# Shaping a minibinder against a Spirosoma antitoxin

The starting design is a 94-residue minibinder, built from strands, loops and a helix, directed against an antitoxin from Spirosoma.

Target sequence: MSIMENLTMNEFRRQVGEYINQTYYAEKAFVLTKGEKKVAALVPMAMLNRMTELEAFYAQTLADKTPINSSDSEATETNQEAAS

Starting binder: NYLKFEEVYSEKIKDIEIGNLSVTFEIFRLKGKDKNGKPAYFPVQIPIVRRKGEEDEPIPVLFHVSPPASNEEELEEEYRKEYREIIRIIKLLQ

Folding the sequences together gives this model.
């Protein structure tokens, strides 16, 4: 399920005030596009704060996992990736 | 509480470079009035981020809408605060 709507840069420029109102007051989120390419995402501050909280929680969860016991290191090949 | 905007201006800032990233800002100045008829301004800066050597593939980054400012001086301060935050986020892509 997508909680972000696609919005072309041209449409955004045509109605900047409308989309800023929708994001700031109605907490809508938009993926801004130029042709087929996604160039940025406009999000409400609450969404950004929530994402930051989730990233911290996920990083803590990974830090809390016990390392694989020493007898089986070939089963462990992850842990270079940061949570996001 | 939607604002009614009376003036919308756009301008672009030249590309800046942050390590291996190239950033172009699209900037809009939105001037309107709140429900009490007092001036309200939103600072809007859209960062368009690319890696050098991969300029056809933008890296979408999040940006947020800062609270509206009451006057031009507060608007400029909000632009500066927003700019610093955007730069901090972009540096995390390195």

The binder's strands lay Phe28, Leu30, Phe42, Val44 and Ile46 across the target's helical Phe12, Val16 and Ile20. A long binder loop runs beside the target strand from Lys37 to Leu42, making backbone hydrogen bonds through Val61 and Phe63, while the binder's N-terminus rests near target Asn21 and Tyr25. Every structure here is predicted, and every verdict on binding is computed from those structures rather than measured. All substitutions are in the binder.

## 1. Position 28

With tyrosine in place of Phe28, the mutant is a better predicted binder. The ring stays against target Phe12 and Val16 but leaves Arg13, and binder Ile48 gains a contact with target Val39. These shifts offer no clear role for the added hydroxyl. Tyr28 is carried forward.

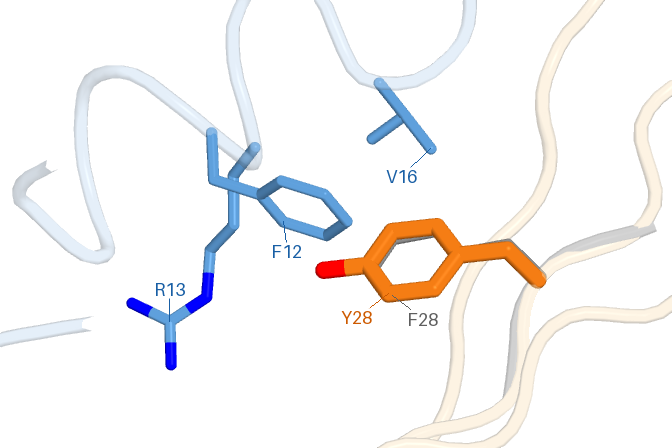
Tyrosine in place of Phe28 near target Phe12, Arg13 and Val16, with the old binder overlaid on the new pose (old side chain gray, new one orange, target residues blue). These views use one predicted model apiece and draw its polar contacts as dashes; the text counts only contacts that most of the models share.

## 2. Position 1

Histidine in place of Asn1 leaves computed binding about the same. Asparagine only grazes target Tyr25, whereas the imidazole rests against it. A contact at a chain end, which is often mobile, may be worth little. Asn1 stays.

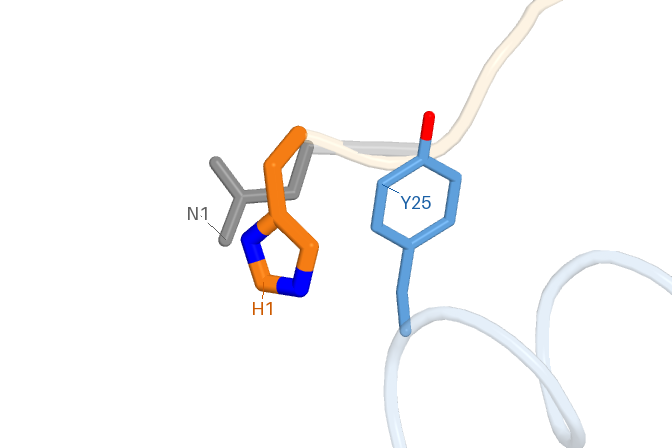
Histidine in place of Asn1 beside target Tyr25, with the old binder overlaid on the new pose.

## 3. Position 64

Tryptophan in place of His64 is predicted to improve binding. Histidine in this loop already meets target Met45 and Leu48, and the indole keeps both while reaching Val43. Covering more of this hydrophobic patch plausibly outweighs the contacts lost between binder Phe42 and target Tyr25, and binder Leu62 and target Val43. Trp64 joins Tyr28 in the best design so far.

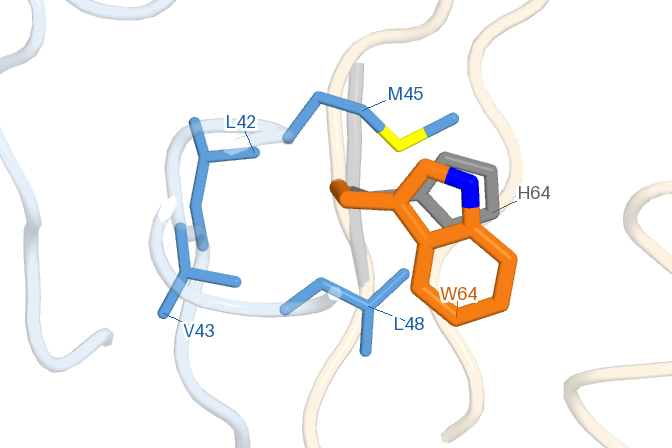
Tryptophan in place of His64, with target Leu42, Val43, Met45 and Leu48.

## 4. Position 28

Putting phenylalanine back in place of Tyr28 makes no appreciable difference to predicted binding. Tyrosine now touches only target Val16, while phenylalanine also reaches Phe12 and Arg13. With Trp64 present either ring serves, which tempers the earlier case for the hydroxyl. Tyr28 remains.

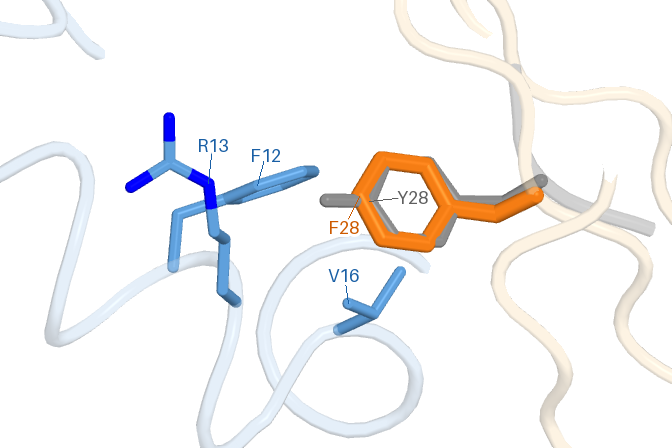
Phenylalanine in place of Tyr28, with target Phe12, Arg13 and Val16.

## 5. Position 57

The calculation is indifferent to histidine in place of Glu57. The glutamate forms a salt bridge from the long loop to target Lys37, which histidine merely brushes. The ion pair seems dispensable, as solvent-exposed ones often are. Glu57 is retained.

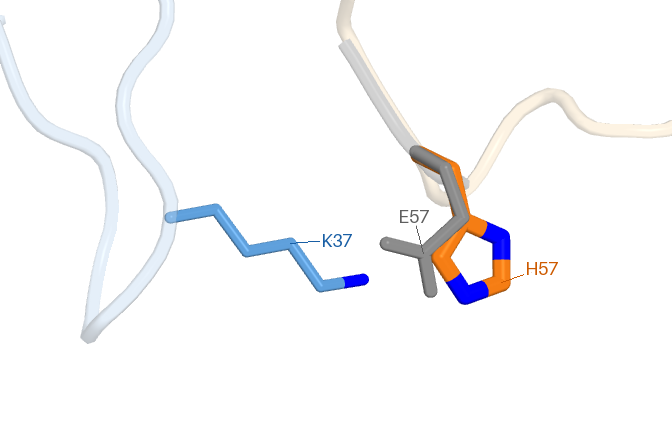
Histidine in place of Glu57 near target Lys37.

## 6. Positions 28 and 93

Phenylalanine in place of Tyr28, together with histidine in place of Leu93, is predicted to bind about as well as the best design so far. The phenyl ring adds target Phe12 to the Val16 contact. Position 93, in the binder's helix, makes no lasting contact with either side chain. Neither substitution is kept.

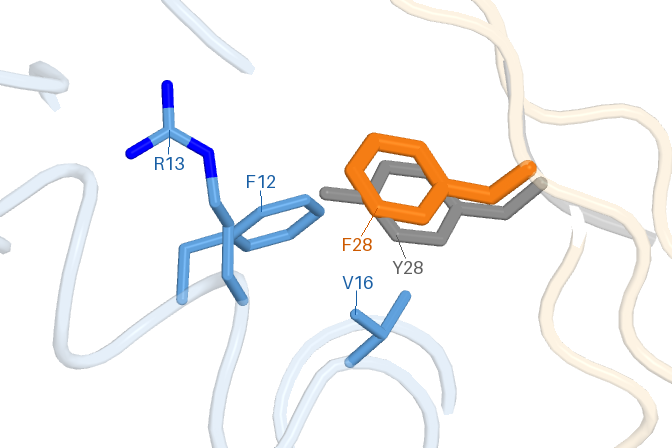
Phenylalanine in place of Tyr28, with target Phe12, Arg13 and Val16.

## 7. Positions 44 and 60

With leucine in place of Val44 and histidine in place of Pro60, computed binding goes down sharply. Leu44 adds target Phe12 to valine's contact with Ile20. His60 keeps proline's contact with target Lys38, hydrogen-bonds to its backbone and reaches Val39, although binder Ile48 loses Val39.

The mostly richer contacts do not explain the drop. Losing proline may loosen the loop, or leucine may suit the strand less well than β-branched valine, but this mutant cannot separate the two. Both are discarded.

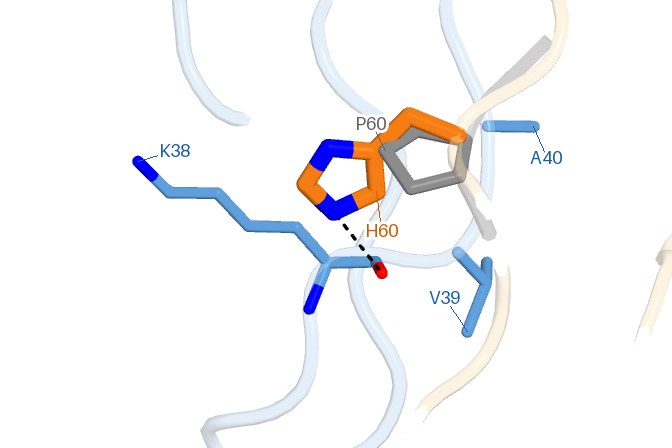
Histidine in place of Pro60, with target Lys38, Val39 and Ala40.

## 8. Positions 26 and 64

Tryptophan in place of Glu26 and leucine in place of Trp64 give a far poorer predicted binder. The mutant cannot be placed reliably on the target, so its contacts are unknown. It gives up both the glutamate's salt bridge to target Arg13 and the indole lying across target Val43, Met45 and Leu48. Either loss, or the new bulk at position 26, could be responsible. Glu26 and Trp64 stay.

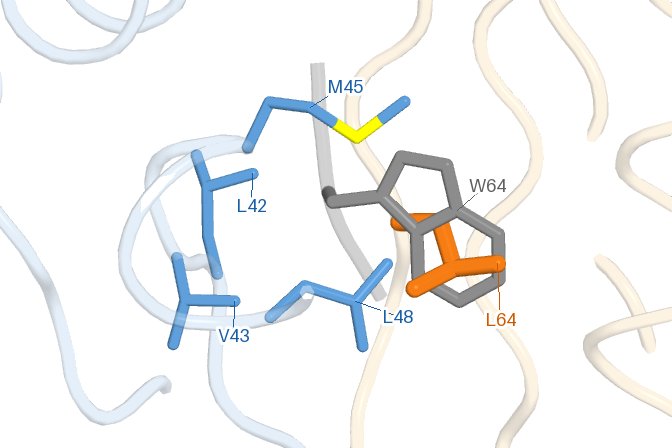
Leucine in place of Trp64, overlaid on the earlier design's pose, with target Leu42, Val43, Met45 and Leu48.

## 9. Position 61

Isoleucine in place of Val61 has essentially no effect on predicted binding. Both residues hydrogen-bond to target Ala41 backbone to backbone, which an extra side-chain carbon need not disturb. Binder Val65 picks up target Leu42 without evident benefit. Val61 is kept.

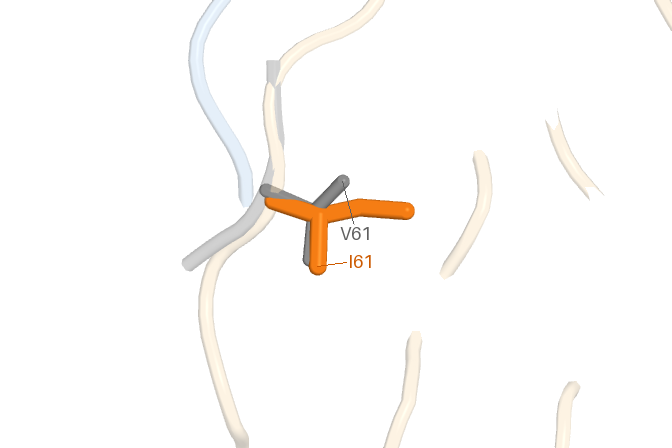
Isoleucine in place of Val61, with no target residue close enough to be drawn.

## 10. Positions 26 and 62

Proline in place of Glu26, combined with tyrosine in place of Leu62, is disfavored by the calculation. The salt bridge to target Arg13 disappears, and proline offers no stable contact in return. Tyr62 spreads from target Met51 onto Ala41, Val43 and Leu48. Elsewhere, binder Tyr28 gains target Phe12 and binder Ile48 loses target Val39.

Proline lacks the amide hydrogen used in sheet pairing, so position 26 is a reasonable suspect, though tyrosine is not cleared. Neither substitution goes forward.

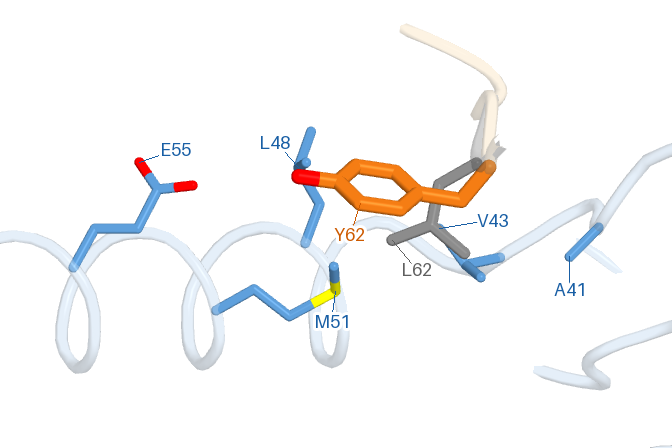
Tyrosine in place of Leu62, with target Ala41, Val43, Leu48, Met51 and Glu55.

## 11. Position 3

Computed binding holds steady with methionine in place of Leu3. The backbone hydrogen bond to target Asn21 and the contact with Tyr25 both survive, as one might expect from similarly sized nonpolar residues. Leu3 stays.

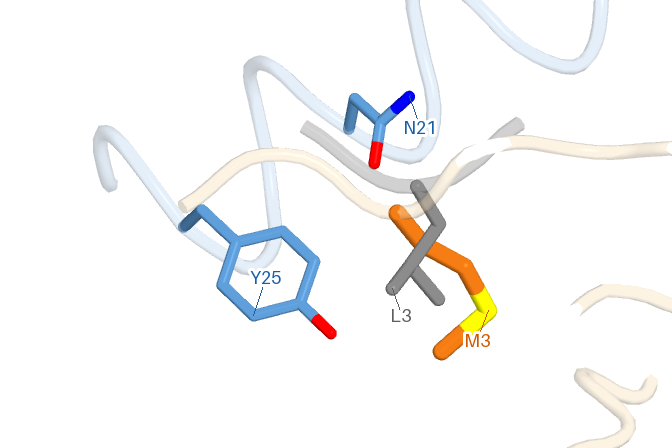
Methionine in place of Leu3, with target Asn21 and Tyr25.

## 12. Positions 2 and 17

Histidine in place of Tyr2 and isoleucine in place of Glu17 together leave predicted binding much as it was. The smaller ring keeps target Asn21 but loses Gln22 and Tyr25. Position 17, on a binder strand, has no persistent partner in either model. Both substitutions are dropped.

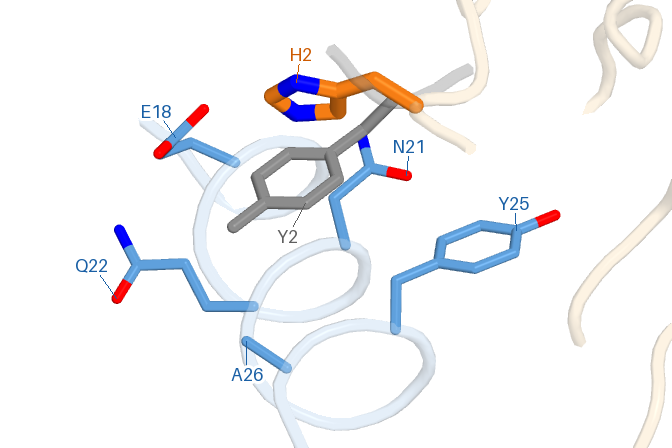
Histidine in place of Tyr2, with target Glu18, Asn21, Gln22, Tyr25 and Ala26.

## 13. Positions 3 and 57

A mutant with histidine in place of Leu3 and alanine in place of Glu57 is neither favored nor disfavored by the calculation. His3 loses the hydrogen bond to target Asn21 and the contact with Tyr25, and Ala57 cannot form the salt bridge to target Lys37. Shedding all this at no clear cost suggests that both sites are peripheral. The best design so far is unchanged.

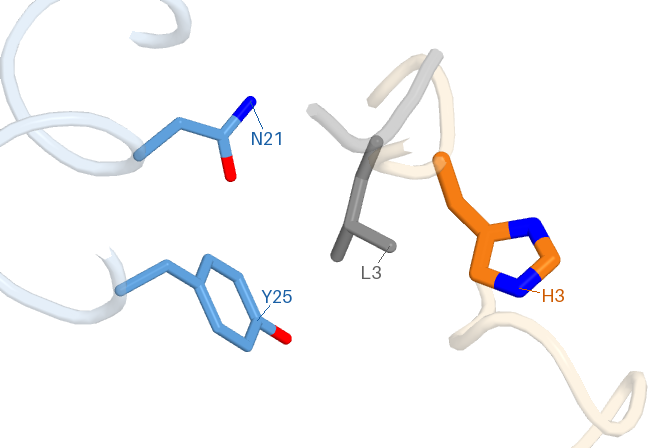
Histidine in place of Leu3, with target Asn21 and Tyr25.

## 14. Positions 62 and 65

With proline in place of Leu62 and proline in place of Val65, computed binding goes up. Pro62 keeps target Met51 and adds Val43, while Pro65 meets the same target Ile20, Thr23 and Tyr24 as valine. Binder Pro60 gains target Ala40, binder Phe63 gains target Phe12, and binder Arg88 forms a salt bridge with target Glu55. Binder Ile46 loses target Leu32.

The prolines flank Phe63 and Trp64 and may hold the loop in a shape that fits the target, though neither can be credited alone. Both are carried forward.

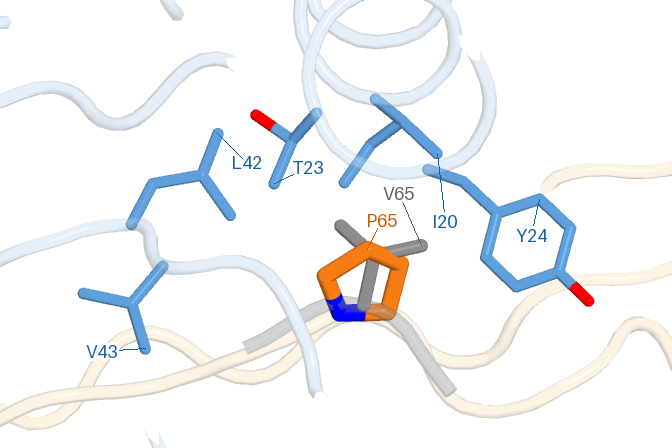
Proline in place of Val65, with target Ile20, Thr23, Tyr24, Leu42 and Val43, and the old binder overlaid on the new pose.

## 15. Position 60

Alanine in place of Pro60 is predicted to impair binding severely. Proline sits against target Lys38 and Ala40, just before the loop's backbone pairing begins, whereas the alanine mutant has no trustworthy bound arrangement. The earlier mutant containing His60 also fared badly, so proline's constrained backbone may matter more than side-chain size. Pro60 stays.

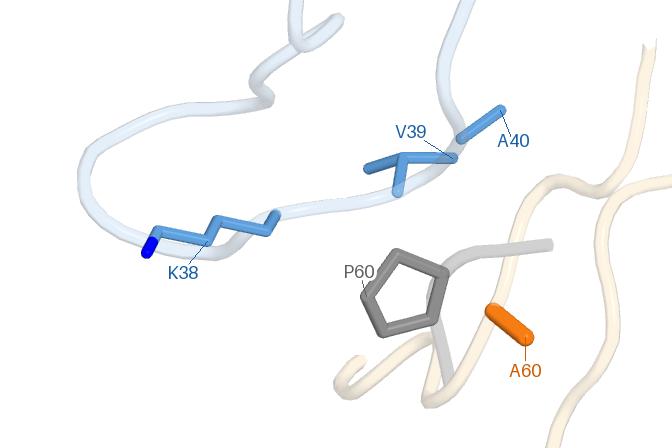
Alanine in place of Pro60, overlaid on the earlier design's pose, with target Lys38, Val39 and Ala40.

## 16. Position 2

Asparagine in place of Tyr2 yields a comparable predicted binder. Tyrosine's contacts with target Asn21, Gln22 and Tyr25 vanish, with nothing lasting to replace them. As with histidine here, the result suggests that the N-terminus contributes little. Tyr2 is retained.

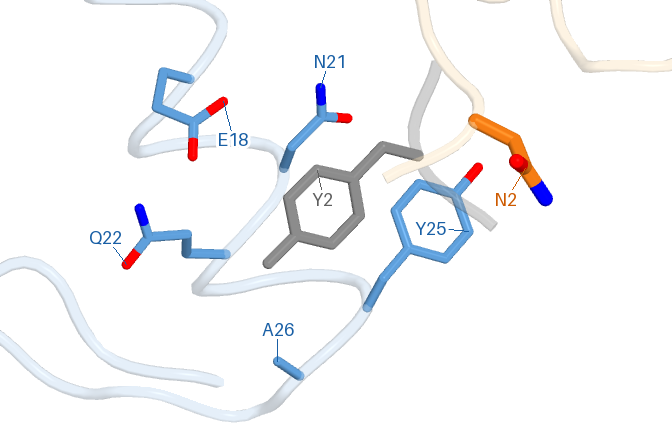
Asparagine in place of Tyr2, with target Glu18, Asn21, Gln22, Tyr25 and Ala26.

## What this target wants

The best design overall is mutant 14, carrying Tyr28, Pro62, Trp64 and Pro65. It is predicted to bind far better than the start, with a confidently modelled interface.

Final binder: NYLKFEEVYSEKIKDIEIGNLSVTFEIYRLKGKDKNGKPAYFPVQIPIVRRKGEEDEPIPVPFWPSPPASNEEELEEEYRKEYREIIRIIKLLQ

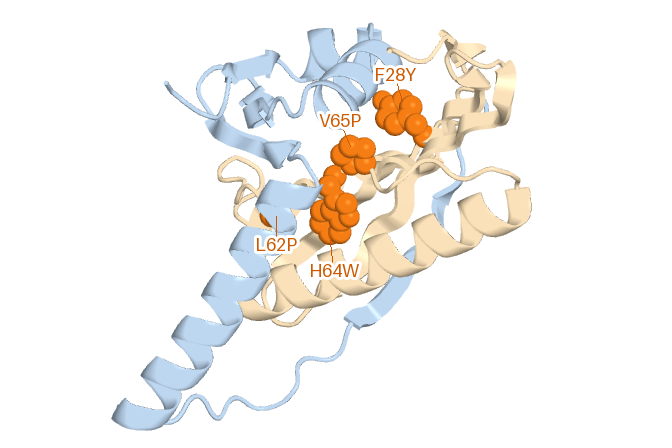
The final complex, with the target pale blue, the binder pale orange and side chains that differ from the start as orange spheres.

The predictions favor a proline-rich binder loop paired with the target's strand. Position 60 wants proline, and prolines at 62 and 65 help as a pair. Val61, which can also be isoleucine, and Phe63 hydrogen-bond to the target backbone at Ala41 and Val43. The Phe63 ring, never varied, lies among target Phe12, Leu32 and Leu42. Position 64 favors tryptophan over histidine for covering target Val43, Met45 and Leu48.

Against the target's helix, the models show nonpolar binder side chains at 30, 42, 44 and 46, with either tyrosine or phenylalanine acceptable at 28. In the final model, binder residues 12 to 18 also run along target Ala75 to Glu81, though no mutant establishes what that pairing is worth.

The calculations argue against replacing Pro60, and counsel caution with binder Glu26, Val44 and Trp64, whose replacements were disfavored but tested only alongside another substitution. They show little to gain at the binder's first three positions or at 57, and extra contacts alone do not reliably improve predicted binding.